Substitutions in an antibody Fv against a phage tail assembly protein

The target is a phage tail assembly protein: MSAKIYDISMYITNELPKVVITNDLIVTVNNRKSAVLNVQAMLTEVEKKSNAGELSEEDTSEIAIMEKALKILVGGKSADAINELDLPLPEYKKVYETIMAAATGEDPESLKETP

The starting Fv, with each chain numbered sequentially, is: VH: EVQLLESGGGLVQPGGSLRLSCAASGFPLKNSDMSWVRQAPGKGLEWVSAINGSGSTIYYADSVKGRFTISRDNSKNTLYLQMNSLRAEDTAVYYCAKVRFYSFTFDFWGQGTLVTVSS VL: DIVMTQSPDSLAVSLGERATINCKSSQSVLEKMFYLNLLAWYQQKPGQPPKLLIYWGSTRESGVPDRFSGSGSGTDFTLTISSLQAEDVAVYYCQQGYSVPVTFGQGTKVEIK

The two are predicted to dock like this:
């Protein structure tokens, strides 16, 4: 029996989402399955090192973990560029949350609800 | 290897007090949030209290607030639960549990210590 | 408080057959900082402490047989035992770690039919 061909090419764009942070800073977000799994693997590795006594409280802080996750999601260069903005903490968290939403396929505007 | 061992349970009259201890080994207690979870005989699981690694953040179930005090001595790698004004409904096996990083889930449990509150 | 409701309360399944336990939370347990469903499944055999099987909704704890799987998101979660073994006779609990107070489902007793 010959193999059947299933053609889904019309649904495949292979495009990565972008997040506009400032007029001069647009980052491409890695929404590949491996990047999301790598964030979870990073959390597991931090736990392993913490259980081994290798990490301080600062190393396990929310901000320290967000910085590690950010490098996975946008790459080292883009993560460094975001850090160079030296944003107030609430704004930094908003940038991070927007990037995470883009990585998981959610609409960055999904938290806005019409009454 | 992570190990948790509870002690200090026993029979006590209503209104009495007990202090439970949980000896931790195989990990630095200071780096882990810890919890007490109880189970009345033949019943389901009920969360009791939790404490963060430094001891600066503490939570209690409403059923035990004001009567129970969770504490830790990181130098002895030991978690405590001081139980005062005990009631019959506090009768349960009390488990010490380690909290998993970035979740409020319990990856390691002790064998439990039985507290019986009976007149 | 987040109420965790399991169904069924008890389940009898023939050896080698599939067992399915459902857990519903009264509100979402999806933590959005790292996109984690803060939902766990525990197995408890008589006279033993609970044992963590699944965390983050679907991640299997180390040493847990691959016949155990978790699925679902947000408010609706499922524990599946793909081929029930005799040693799987136990009570199973779901638990949310999203908010204090931490809450458990009422438990599901799994027996051999």
């Amino acid at each position: 029996m010959s193999a059947k061909i299933y053609d889904i090419s019309m649904y495949i764009t292979n495009e990565l989402p972008k997040v506009v942070i400032t007029n001069d800073l647009i980052v491409t977000v890695n929404n590949r399955k491996s990047a999301v799994l790598n964030v979870q693997a990073m959390l597991t590795e931090v736990e392993k090192k913490s259980n081994a006594g290798e990490l301080s409280e600062e190393d396990t802080s929310e901000i320290a973990i967000m910085e590690k996750a950010l490098k996975i999601l946008v790459g080292g260069k883009s993560a460094d560029a975001i850090n160079e903005l030296d944003l107030p903490l609430p704004e930094y968290k908003k940038v991070y949350e927007t990037i995470m939403a883009a990585a998981t396929g959610e609409d960055p505007e999904s938290l806005k609800e019409t009454p | 290897e992570v190990q948790l061992l509870e002690s200090g349970g026993g029979l006590v009259q209503p209104g009495g007090s007990l202090r439970l201890s949980c000896a931790a080994s195989g990990f630095p207690l200071k780096n882990s949030d810890m919890s007490w979870v109880r189970q009345a005989p033949g019943k389901g699981l009920e969360w009791v209290s939790a404490i963060n690694g430094s001891g600066s953040t503490i939570y209690y179930a409403d059923s035990v607030k004001g009567r129970f005090t969770i504490s830790r001595d990181n130098s002895k790698n030991t978690l405590y639960l001081q139980m005062n004004s005990l009631r019959a409904e506090d009768t349960a096996v009390y488990y010490c549990a380690k909290v998993r990083f970035y979740s409020f889930t319990f990856d390691f449990w002790g064998q439990g210590t039985l507290v019986t509150v009976s007149s | 408080d987040i109420v965790m409701t399991q169904s069924p309360d008890s389940l009898a399944v023939s050896l080698g057959e599939r067992a399915t336990i459902n857990c519903k939370s009264s509100q979402s347990v999806l933590e959005k900082m790292f996109y984690l469903n803060l939902l766990a499944w525990y197995q408890q055999k008589p006279g033993q402490p609970p044992k963590l099987l699944i965390y983050w909704g679907s991640t299997r704890e180390s040493g847990v047989p691959d016949r155990f799987s978790g699925s679902g998101s947000g408010t609706d979660f499922t524990l599946t035992i793909s081929s029930l073994q005799a040693e799987d006779v136990a009570v199973y609990y779901c638990q949310q770690g999203y908010s204090v107070p931490v809450t458990f489902g009422q438990g599901t007793k799994v027996e051999i039919k």

All structures and outcomes here are computed predictions, and none has been checked by experiment.

Problem 1. What is the predicted effect of heavy F27Y + light L36W on binding?

Solution. Negative, and strongly so. Light Leu36 originally rests against target Gln40 and Leu43, while heavy Phe27 only grazes target Asn51. The variant cannot be placed reliably on the target. Tryptophan may be too bulky for the leucine's place, but this round cannot separate the two substitutions. The starting design remains the template, the best design so far, on which each round builds.

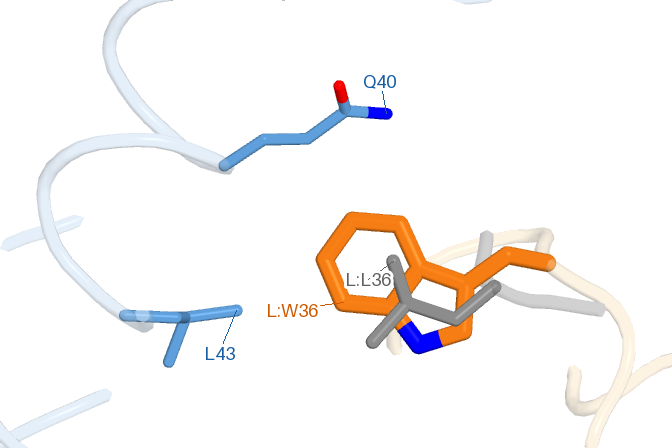
Light L36W beside target Gln40 and Leu43, with the old side chain gray, the new one orange and target residues blue. In every panel, a dashed line is a polar contact in that particular model; some don't hold up in repeat predictions, and the text doesn't count them.

Problem 2. Is light W56L an upgrade over the template for binding?

Solution. No, it is a predicted downgrade, and is discarded. Light Trp56, in CDR-L2, lies against Gln40 and Leu43 on a target helix. Leucine makes no lasting contact, probably because it lacks the ring's reach. A hydrogen bond from heavy Asn31 to the target Ser50 backbone also disappears.

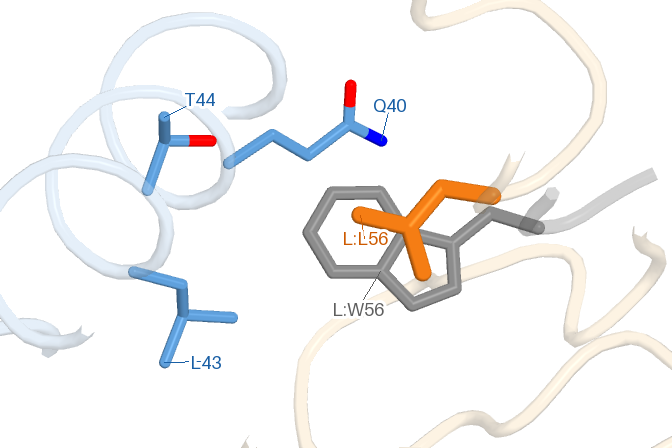
Light W56L with target Gln40, Leu43 and Thr44.

Problem 3. Would light K32L hurt how this binder sticks to the target?

Solution. No, no real effect is predicted, and the template stands. Light Lys32, in CDR-L1, only skims target Met100, Glu106 and Leu111. Leucine settles against target Ser110 and Leu111, but this added packing brings no evident benefit.

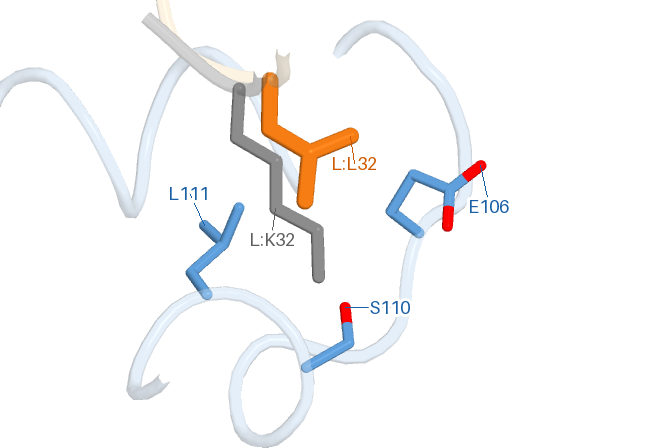
Light K32L with target Glu106, Ser110 and Leu111.

Problem 4. Is the light Y35A variant worse at binding than the template?

Solution. Yes, it is predicted to be worse, so tyrosine stays. Light Tyr35, in CDR-L1, lies against target Met100, Thr104 and Glu106, and hydrogen-bonds to that glutamate. Alanine only brushes target Val36, Gln40 and Thr104. Ring and hydroxyl go together here, so either loss could be responsible.

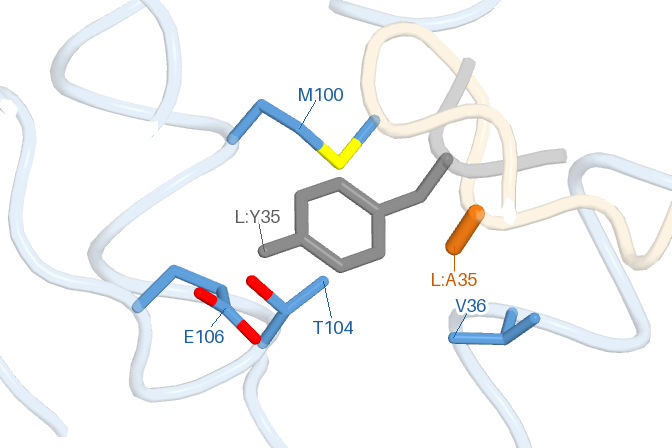
Light Y35A with target Val36, Met100, Thr104 and Glu106.

Problem 5. What does light Y35G do to affinity for the target?

Solution. It reduces predicted affinity and is dropped. Glycine loses the tyrosine's hydrogen bond and keeps only faint contact with target Met100 and Thr104. Like alanine, it seems too small to cover this surface.

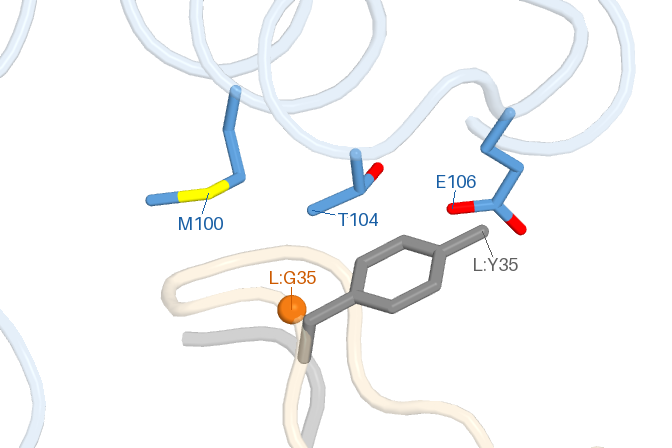
Light Y35G with target Met100, Thr104 and Glu106.

Problem 6. What is the expected effect of heavy P28A on binding?

Solution. Neutral. Heavy Pro28, in CDR-H1, sits against Gly53 in a target loop. Alanine, which unlike proline has a backbone NH, instead forms a backbone-to-backbone hydrogen bond with target Asn51. The exchange appears even, and the template is unchanged.

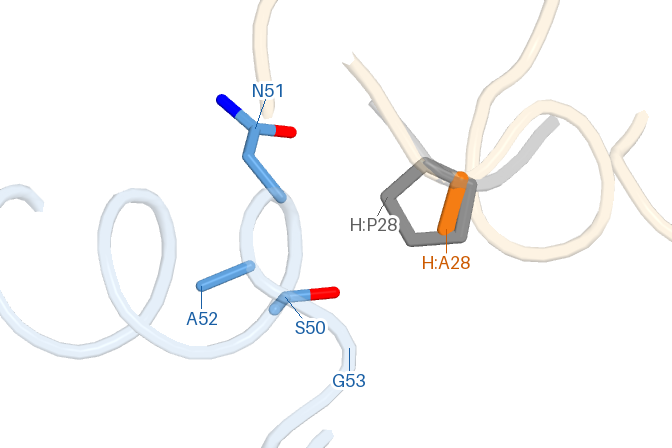
Heavy P28A with target Ser50, Asn51, Ala52 and Gly53.

Problem 7. Is light M33T an upgrade over the template for binding?

Solution. Yes, it is a predicted upgrade, and it enters the template. Light Met33, in CDR-L1, presses against target Met66 and Tyr96, and its backbone hydrogen-bonds to the latter. Threonine keeps that bond and the Met66 contact but gives up packing against the tyrosine. The contacts do not explain the gain, though a shorter, less flexible side chain may cost less to hold in place.

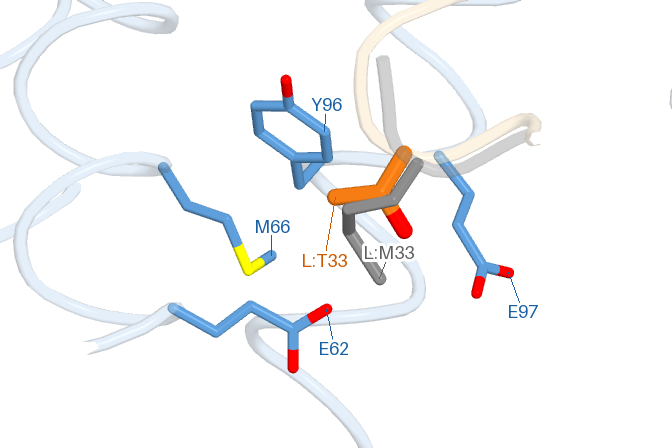
Light M33T with target Glu62, Met66, Tyr96 and Glu97.

Problem 8. Would heavy S54R hurt the binder's hold on the target?

Solution. No, it is expected to make little difference, and serine stays. Heavy Ser54, in CDR-H2, hardly reaches target Glu57, whereas arginine lies along it and forms a salt bridge. Heavy Lys98 also gains a salt bridge to target Glu47. The cost of stripping water from these charges may cancel their attraction.

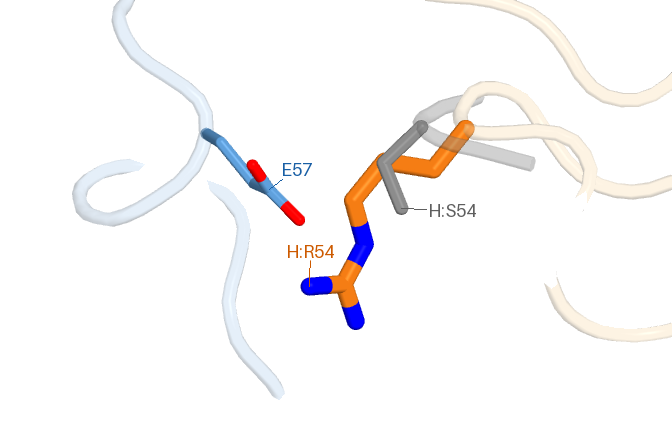
Heavy S54R with target Glu57.

Problem 9. Is the heavy S32R + F101L variant worse at binding than the template?

Solution. No, it is predicted to be better, and both substitutions join light M33T in the template. Heavy Ser32, in CDR-H1, only grazes target Asn51, while the long, positive arginine forms a salt bridge with target Glu47 and a hydrogen bond to Ser50. In CDR-H3, heavy Leu101 preserves the phenylalanine's packing against target Val46, Glu47 and Thr60, and its backbone hydrogen bond to Glu47.

Nearby, heavy Tyr102 gains contact with target Leu43 and Thr60, and heavy Arg100 loses its salt bridge to target Glu47. The benefit could come from the new polar contacts, the adjusted packing or both, so neither substitution can be credited alone.

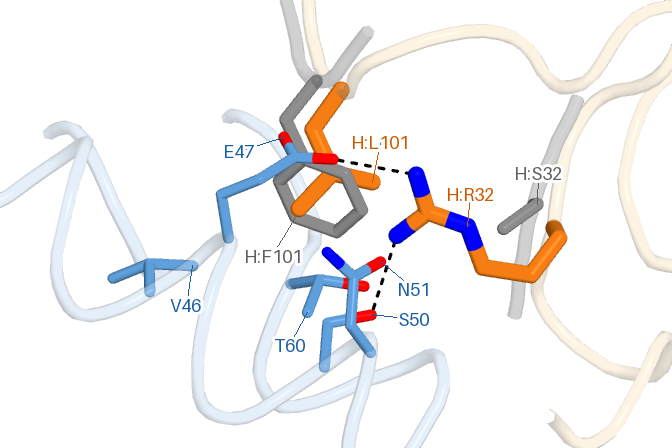
Heavy S32R + F101L with target Val46, Glu47, Ser50, Asn51 and Thr60.

Problem 10. What does light F34V do to affinity?

Solution. It sharply reduces predicted affinity, so phenylalanine stays. Light Phe34, in CDR-L1, spans a hydrophobic patch formed by the helical target residues Val39, Leu43, Ile65, Met66 and Ala69. Valine reaches only Leu43, suggesting that the patch needs size as well as hydrophobicity. Light Leu36 also loses contact with target Leu43, and a salt bridge now present in the template, from light Lys32 to target Glu106, breaks.

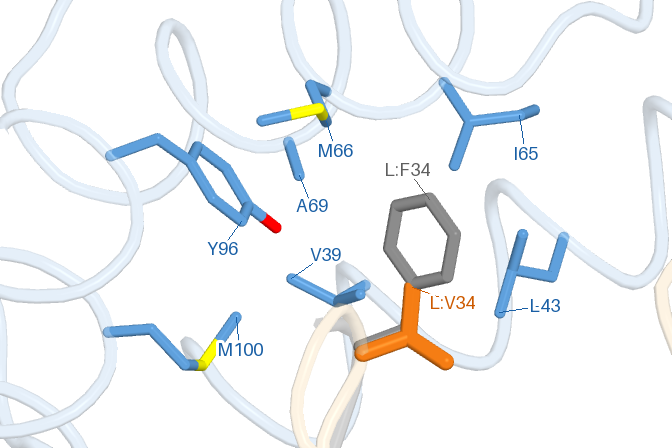
Light F34V with target Val39, Leu43, Ile65, Met66, Ala69, Tyr96 and Met100.

Problem 11. What is the modelled effect of light E31D + Y98L on binding?

Solution. Negative, and the pair is set aside. Neither position, in CDR-L1 and CDR-L3 respectively, touches the target steadily before or after. Yet light Phe34 loses contact with target Val39 and Met66, and light Lys32 loses its salt bridge. Gains elsewhere, including a hydrogen bond from light Thr33 to target Glu62, evidently do not compensate. One or both original residues may help shape CDR-L1.

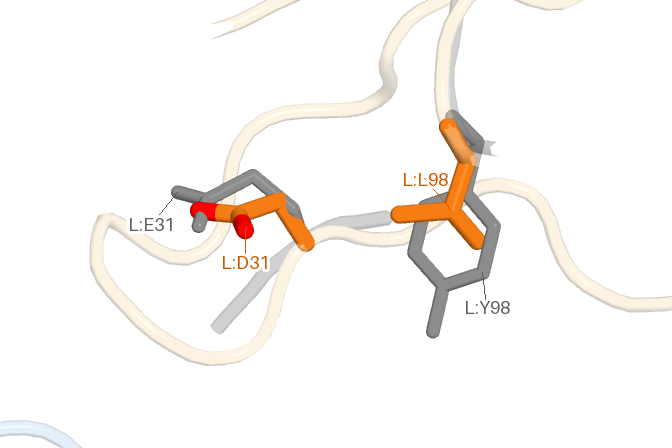
Light E31D + Y98L, with no target residue near enough to draw.

Problem 12. Is light Y35F an upgrade over the template for binding?

Solution. No, it is predicted to be a sideways move, and is not kept. Phenylalanine retains the tyrosine's current packing against target Val36, Thr104 and Glu106. That glutamate loses both the hydroxyl's hydrogen bond and the salt bridge from light Lys32, at little apparent cost. Taken with the alanine and glycine rounds, this suggests that the ring matters more than the hydroxyl.

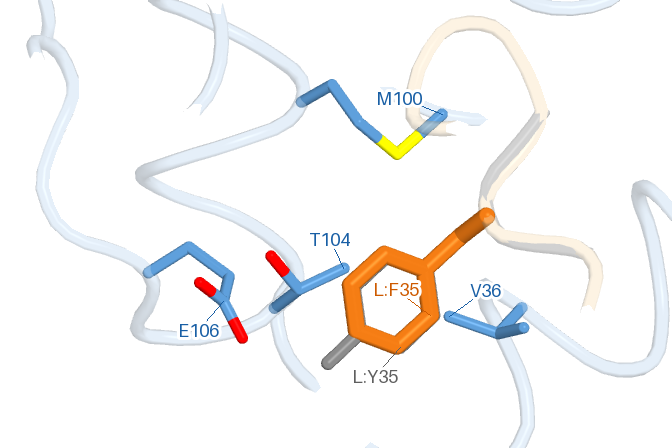
Light Y35F with target Val36, Met100, Thr104 and Glu106.

Problem 13. Would heavy F27T hurt how the binder sticks?

Solution. No, predicted binding is about the same, and the template stands. Threonine replaces the glancing contact between heavy Phe27 and target Asn51 with a hydrogen bond to that residue's backbone. This seemingly peripheral position does not appear to need a ring.

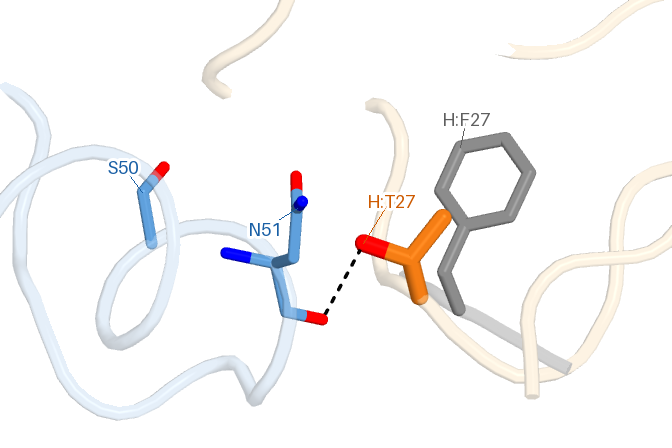
Heavy F27T with target Ser50 and Asn51.

Problem 14. Is the heavy L101Y + light Y35T variant worse at binding than the template?

Solution. Yes, it is predicted to be far worse, and is rejected. Heavy Tyr101 keeps the leucine's contacts with target Glu47 and Thr60 and adds packing and a hydrogen bond at Ser50, but loses Val46. Heavy Tyr102 loses its packing against target Thr60. Light Thr35 holds only target Thr104, giving up Val36 and Glu106. Harm from losing that ring would fit the earlier rounds, but each substitution's share is unknown.

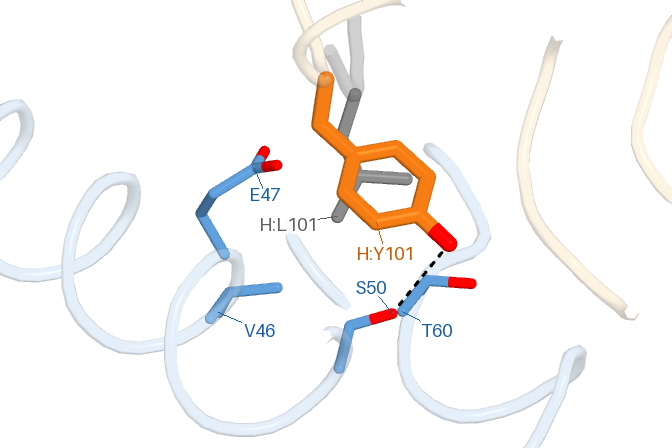
Heavy L101Y with target Val46, Glu47, Ser50 and Thr60.

The best design overall carries heavy S32R + heavy F101L + light M33T and is predicted, with a confidently modelled interface, to bind far better than the start: VH: EVQLLESGGGLVQPGGSLRLSCAASGFPLKNRDMSWVRQAPGKGLEWVSAINGSGSTIYYADSVKGRFTISRDNSKNTLYLQMNSLRAEDTAVYYCAKVRLYSFTFDFWGQGTLVTVSS VL: DIVMTQSPDSLAVSLGERATINCKSSQSVLEKTFYLNLLAWYQQKPGQPPKLLIYWGSTRESGVPDRFSGSGSGTDFTLTISSLQAEDVAVYYCQQGYSVPVTFGQGTKVEIK

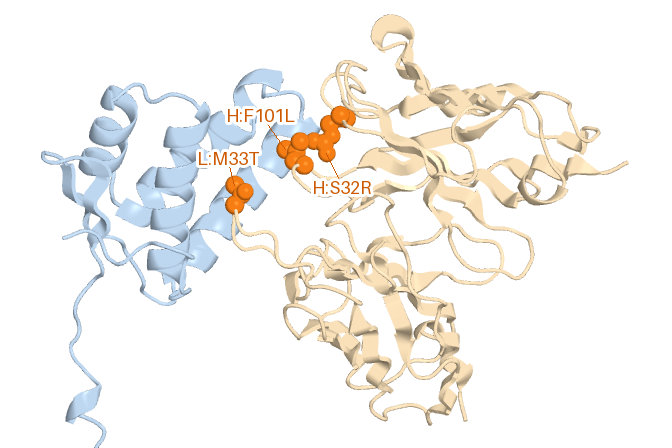
The final complex, with the target pale blue, the binder pale orange and side chains that differ from the start as orange spheres.

For this target, the predictions favor large rings on the light chain: Phe34 on the hydrophobic patch, tyrosine or phenylalanine at position 35 against target Thr104 and Glu106, and Trp56 alongside light Leu36 over target Gln40 and Leu43. At light position 33 they prefer threonine to methionine. On the heavy chain they favor Arg32 and Leu101 as a pair, offering a positive charge to target Glu47 and a nonpolar side chain to target Val46 and Thr60.

They disfavor shrinking light Phe34, Tyr35 or Trp56. They also count against heavy F27Y + light L36W, light E31D + Y98L, and heavy L101Y + light Y35T, each judged only as a pair. Added polar contacts at heavy positions 27, 28 and 54 bring no predicted gain.